# Editing a nanobody against a phosphohistidine phosphatase

The starting design was a nanobody modelled against a largely helical face of a phosphohistidine phosphatase from Alteromonadaceae. All structures and binding changes described here are computational predictions, not experimental observations.

Target: MYIFVMRHGEAAPSLQNDQQRPLNESGVAQAQQCGHWLESFSKRSKKPVSHAMVSPYLRTQQTFEHVSKITNIANVNENSDIVPNGNCQVMHYFIDQFAVKNNDLTGLLLVSHMPFVSYFIDEMCDIHTSKIFSTGTIVCLDYNVDESKGYIYDSFTPD

Starting nanobody: QVKLEESGGGLVQAGGSLRLSCAASERASRILVMAWFRQAPGAEREFVAVIAWETGTTYYADSVKGRFTISRDNAKVTVYLQMNNLKREDTAVYFCAVLLPGPRRSRGEYNLYWGQGTQVTVSS

Numbering is sequential along each chain, and residues belong to the nanobody unless assigned to the target. Leu32 and Val33 in CDR1, Val50 and Ala52 in CDR2, and Leu99 and Leu112 in CDR3 covered a hydrophobic patch formed by target Val90, Tyr93 and Phe94. Around it, CDR2 hydrogen-bonded to target Asp81, while CDR3 made polar contacts with target Gln89, His92, Asp96, Glu147 and Ser148. This design was the first lead, and each mutant was built on and compared with the current lead.

## T55N

Thr55 lay against target Ser80 and Asp81, hydrogen-bonding to the latter. With asparagine there, predicted affinity fell sharply. The mutant could not be placed reliably, but asparagine may be unable to reproduce the bonding geometry of threonine's hydroxyl.

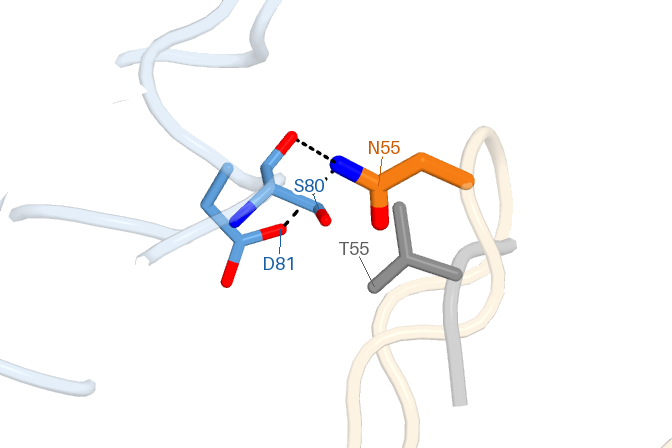
T55N near Ser80 and Asp81 of the target, with the old side chain gray, the new one orange and target residues blue. Throughout, dashed lines are the polar contacts of just the one model drawn; the text goes by what most predictions agree on, which may be fewer bonds.

## A35Y

Ala35 in CDR1 only grazed target Tyr93. Replacing it with tyrosine was predicted to be very damaging. No dependable pose emerged, and the likeliest reading is that an aromatic ring had too little room.

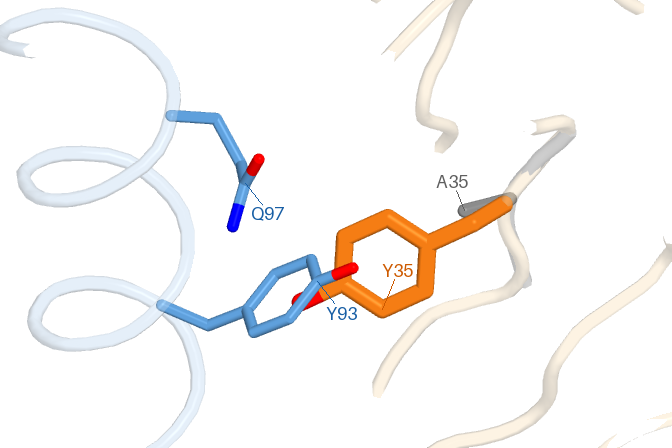
A35Y laid onto the lead's pose, with target Tyr93 and Gln97.

## L99Y

Leu99 rested on target Tyr93. A tyrosine in its place was expected to reduce affinity. The binding mode became uncertain, perhaps because a rigid ring fitted against the target's tyrosine less easily than leucine did.

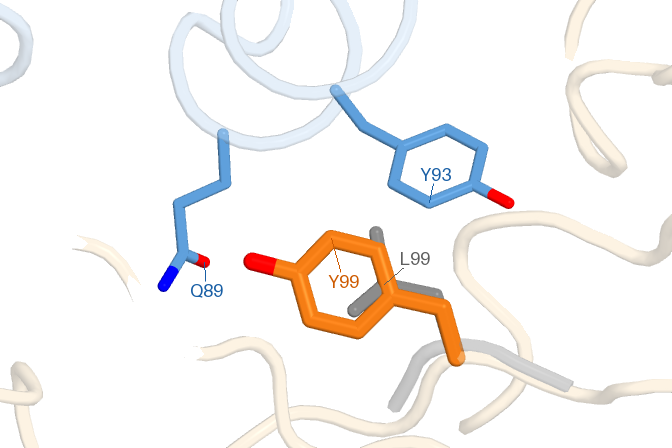
L99Y beside target Gln89 and Tyr93.

## L32F

Leu32 made a hydrophobic contact with target Val90. Phenylalanine was predicted to be strongly harmful. It yielded no trustworthy structure, although the result suggests that hydrophobicity alone was not enough here.

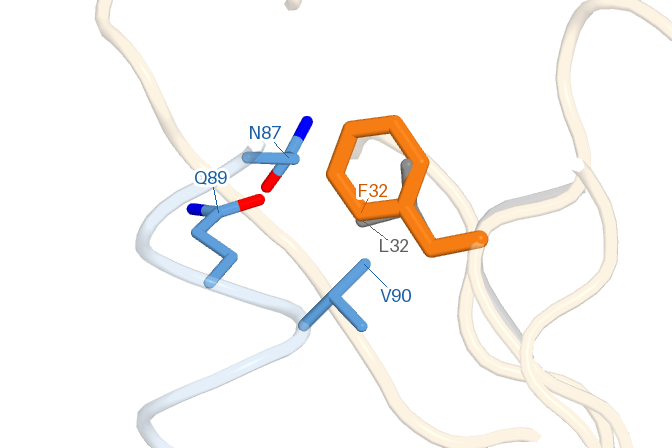
L32F superimposed on the lead's pose, with target Asn87, Gln89 and Val90.

## R104Q

Arg104 lay along target His92, hydrogen-bonding to it and to the backbone of target Ser148. Predicted affinity fell steeply with glutamine. The pose was unresolved; the shorter, neutral side chain may have lost arginine's bonds without finding replacements.

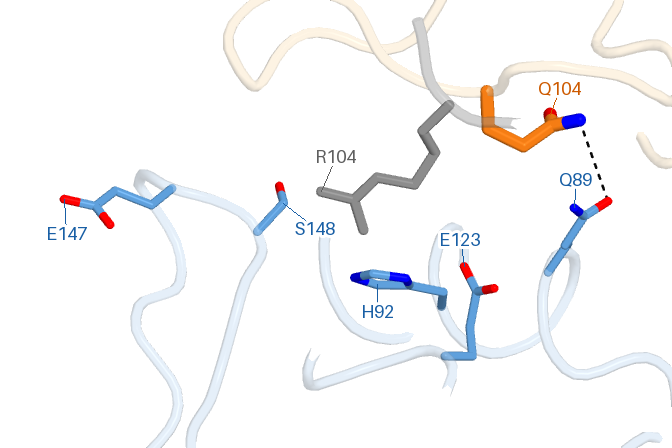
R104Q among target Gln89, His92, Glu123, Glu147 and Ser148.

## I51W + L112Y

Ile51 brushed target Phe94, and Leu112 sat against target Tyr93. Introducing tryptophan and tyrosine, respectively, was predicted to be damaging. Tyr112 added a hydrogen bond to target Tyr93, but Trp51 found no lasting partner. Val33 lost target Val90, Phe47 lost target Gln97, and Arg104 lost its bond to target His92. The added bulk may have shifted the interface, though neither edit can be singled out.

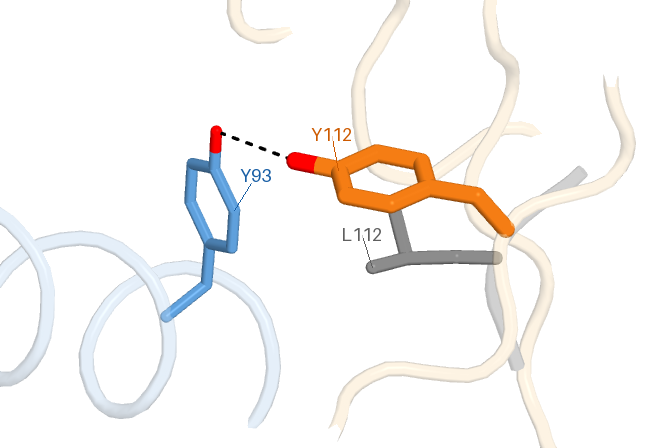
L112Y next to target Tyr93.

## V33L + G108D

Val33 contacted target Val90 and Tyr93, while Gly108 skimmed target Glu147 and Ser148. With leucine and aspartate in their places, predicted affinity fell. Leu33 kept valine's partners, but Leu112 lost target Tyr93, and Asp108 lay near target Glu147. Crowding or charge repulsion could have been responsible.

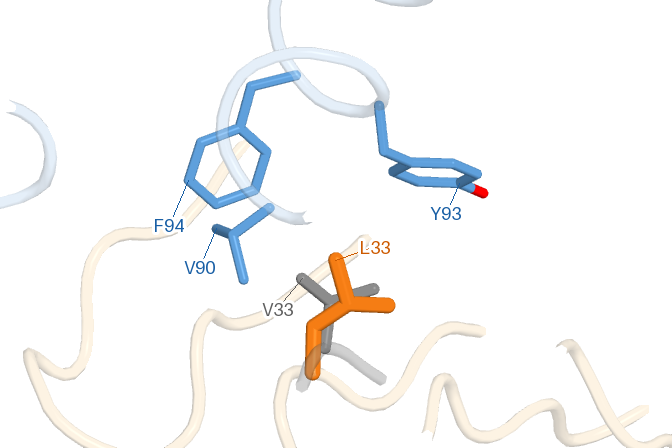
V33L with target Val90, Tyr93 and Phe94.

## G102D + G108R

Gly102 bonded through its backbone to target Gln89, and Gly108 sat at the fringe of the interface. Changing them to aspartate and arginine was expected to reduce affinity greatly. No credible pose remained. CDR3 may have needed the backbone freedom of one or both glycines.

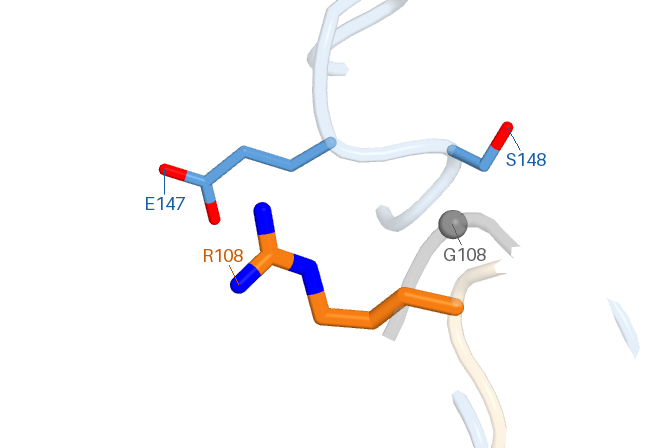
G108R near target Glu147 and Ser148.

## L32W

Leu32, the partner of target Val90, was next changed to tryptophan. This was predicted to be harmful, though less so than phenylalanine. Trp32 spread over target Asn87, Gln89 and Val90, and despite gains elsewhere, Gly102 lost its bond to target Gln89. Aromatic rings may disturb this corner, with tryptophan's wider contact partly compensating.

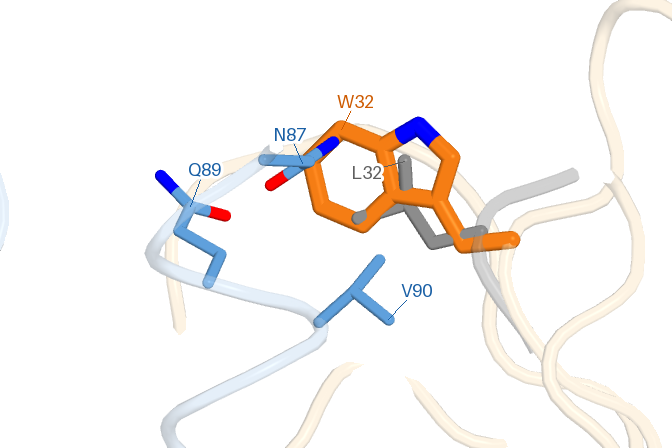
L32W beside target Asn87, Gln89 and Val90.

## R107M

Arg107 formed a salt bridge with target Glu147. Methionine caused a large fall in predicted affinity. The complex could not be modelled with confidence, but an uncharged side chain cannot keep that bridge, which probably anchored this arrangement of CDR3.

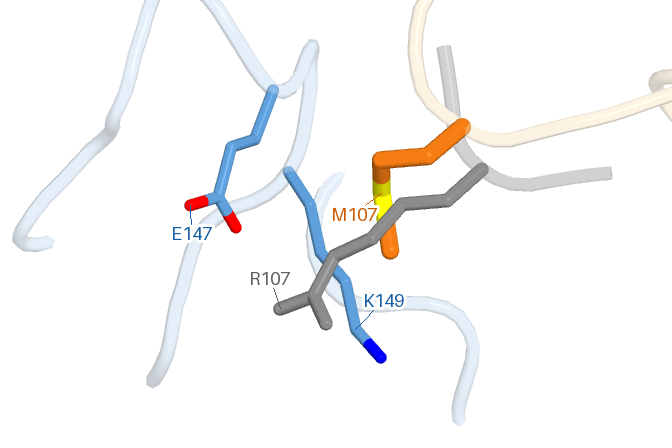
R107M with target Glu147 and Lys149.

## R104S + Y110K

Arg104 engaged target His92 and Ser148. Tyr110 lay on target His92 and Tyr93, bonding to the former's backbone and to target Asp96. Serine and lysine together were predicted to be damaging. Placement was unreliable, possibly because both supports around target His92 went at once.

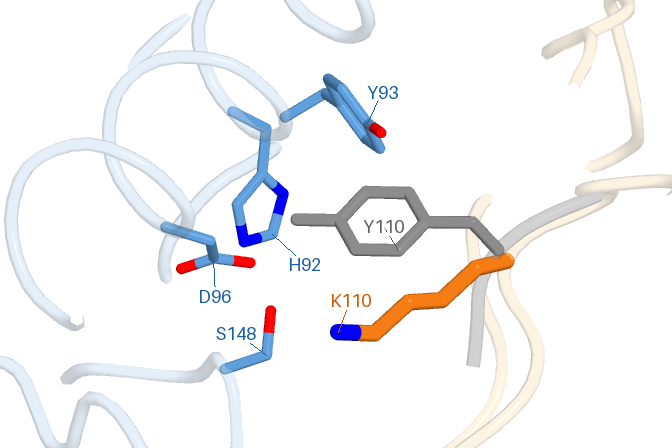
Y110K among target His92, Tyr93, Asp96 and Ser148.

## Y59L

Tyr59 in CDR2 leaned on target Gln97 and Phe98. With leucine, predicted affinity rose, and this mutant replaced the starting design as the current lead. Leu59 kept those partners and reached target Lys101, which also formed a salt bridge with Asp62. Val33 gained target Phe94. The smaller hydrophobic side chain probably let the surfaces settle closer.

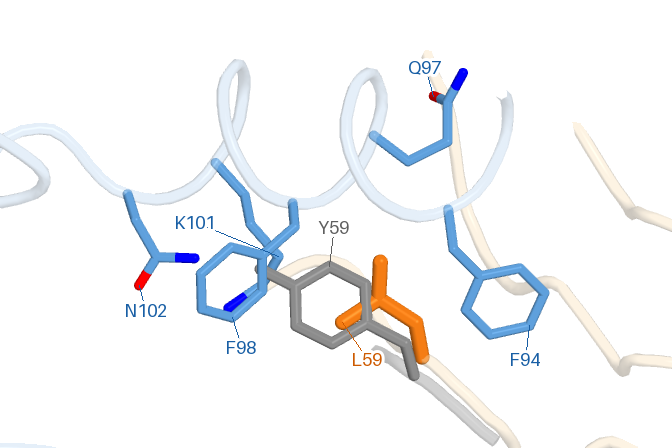
Y59L with target Phe94, Gln97, Phe98, Lys101 and Asn102.

## Y110H

In the current lead, Tyr110 touched target His92, Tyr93 and Asp96, bonding to the backbones of the first two and to the aspartate. Histidine was predicted to be advantageous and was carried forward alongside Y59L. His110 kept the ring contacts and the bond to target Asp96, while Leu59 gained target Phe94. A smaller polar ring may have fitted better, but with the backbone bonds gone, the contacts do not fully explain the gain.

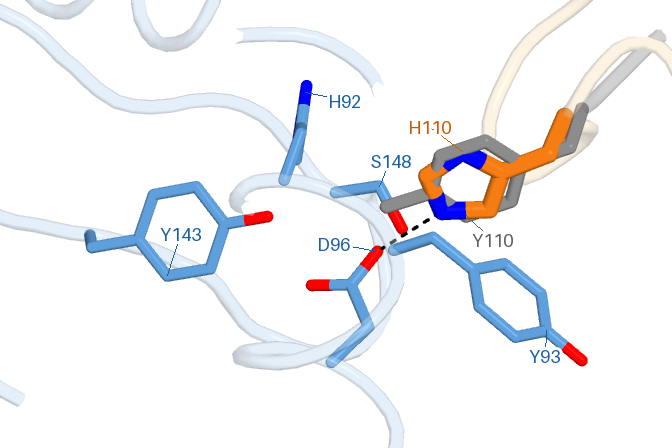
Y110H amid target His92, Tyr93, Asp96, Tyr143 and Ser148.

## G108A + H110R

Gly108 still hovered by target Glu147 and Ser148, and His110 held target His92, Tyr93 and Asp96. Alanine and arginine at these positions were expected to reduce affinity. Ala108 now met target Tyr93 and Asp96, whereas Arg110 had no consistent partner. The loop apparently rearranged without making up for histidine's contacts.

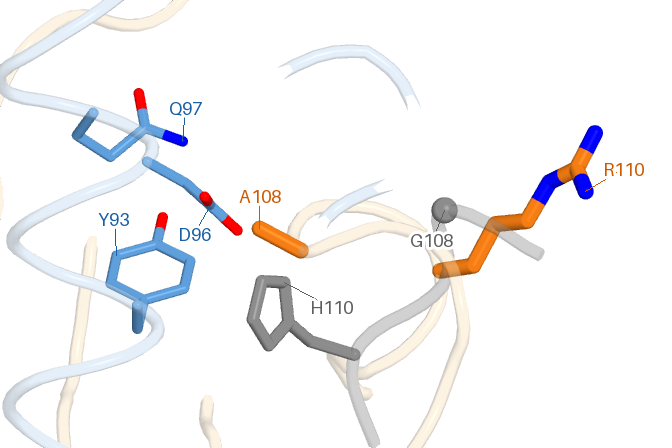
G108A + H110R with target Tyr93, Asp96 and Gln97, the previous binder laid onto the new pose.

## L59T

Leu59 nestled among target Phe94, Gln97, Phe98 and Lys101. Threonine was predicted to be severely harmful. Thr59 retained only a glancing contact with target Lys101, and was probably too short and polar to cover the phenylalanines.

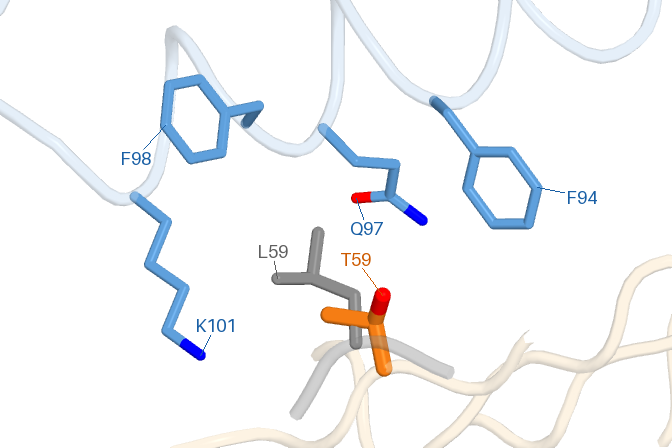
L59T near target Phe94, Gln97, Phe98 and Lys101.

## L99K

Leu99 remained against target Tyr93. On changing it to lysine, predicted affinity fell. Lys99 kept that contact and added target Gln89, so the contacts alone do not account for the loss. Partly burying a charge may have been costly.

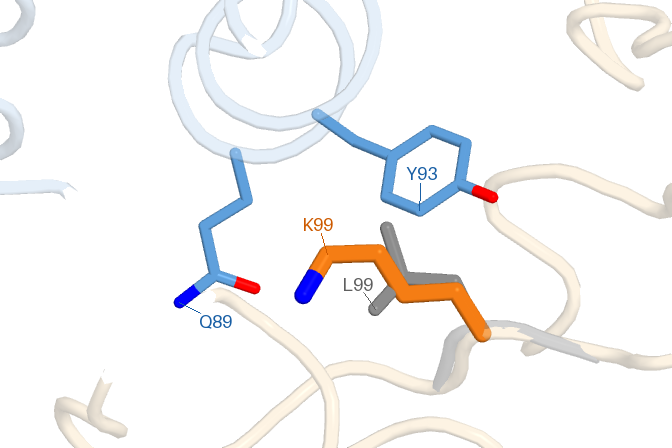
L99K beside target Gln89 and Tyr93.

## R104S + L112D

Arg104 bonded to target His92 and Ser148, and Leu112 rested on target Tyr93. Substituting serine and aspartate was expected to enhance affinity, and both edits joined the current lead. Ser104 bonded to the backbone and side chain of target Glu123, while Asp112 scarcely reached target Tyr93. Arg105 took over from His110 against target His92 and Tyr93 and formed a salt bridge with target Asp96; Leu32 lost a contact with target Gln89. A reorganized CDR3 plausibly explains the gain, but neither edit was tested alone.

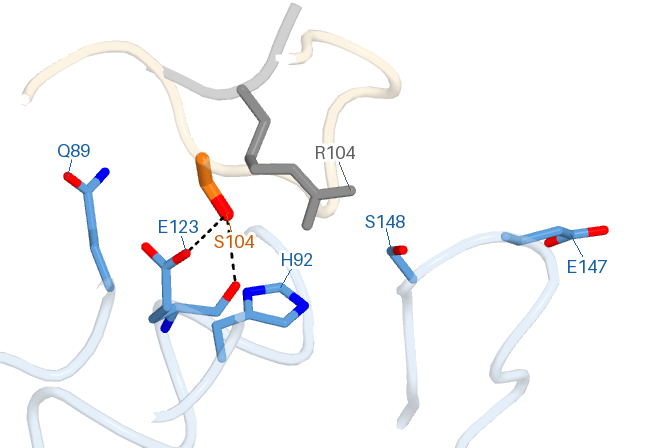
R104S among target Gln89, His92, Glu123, Glu147 and Ser148.

## R107G

Arg107 now lay against target Asp126, without its original salt bridge. Glycine was predicted to be tolerated, leaving affinity about unchanged, and was not adopted. Gly107 made a main-chain hydrogen bond with target Glu147. Pro103 gained a bond to target Gln89, and Ser106 exchanged its bond to target Asp126 for bonds to target Met124 and Ser148, while Ser104 lost one to target Glu123. These changes seem to have cancelled out.

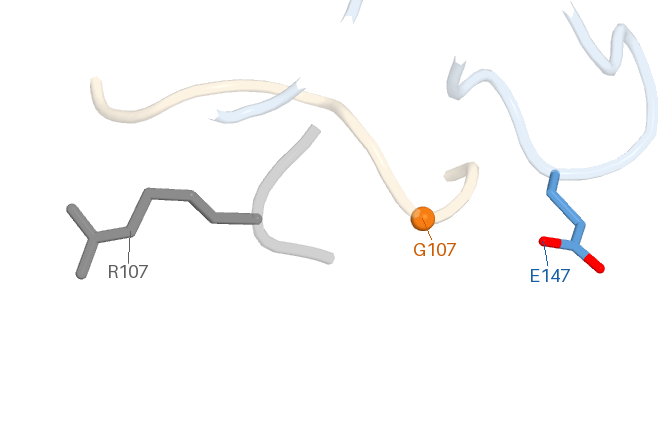
R107G with target Glu147, the previous binder laid onto the new pose.

## Y59L + R104S + Y110H + L112D

The best design overall combined these four edits. It had a confidently modelled interface and much higher predicted affinity than the starting nanobody.

Final nanobody: QVKLEESGGGLVQAGGSLRLSCAASERASRILVMAWFRQAPGAEREFVAVIAWETGTTLYADSVKGRFTISRDNAKVTVYLQMNNLKREDTAVYFCAVLLPGPSRSRGEHNDYWGQGTQVTVSS

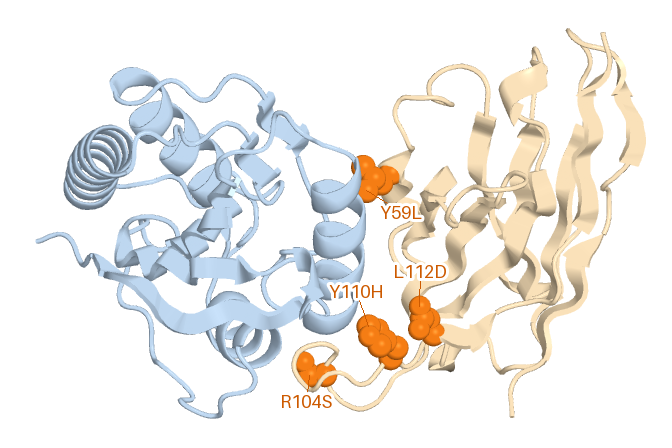
The whole final complex, with the target pale blue, the binder pale orange and side chains that differ from the start as orange spheres.

## What this target wants from a binder

The predictions favor modestly sized aliphatic side chains over target Val90, Tyr93, Phe94 and Phe98, supplied by Leu32, Val33, Val50, Ala52, Leu59 and Leu99. At position 59, leucine did better than tyrosine and far better than threonine. Aromatic rings at 32, 35 and 99 were disfavored, as was lysine at 99.

Around that core, they favor well-placed polar groups: the hydroxyls of Thr55 and Thr57 at target Asp81, the backbone of Gly102 at target Gln89, Ser104 at target Glu123, and Arg105 at target Asp96. Even the seemingly mild T55N was predicted to be very harmful.

In CDR3, the preferences depended on context. R104S was part of a predicted loss with Y110K and of a predicted gain with L112D in a later lead. Methionine at 107 was disfavored while arginine held a salt bridge, yet glycine was tolerated once that bridge was gone. The predictions therefore favor keeping this loop's polar anchors unless other residues can take over their work.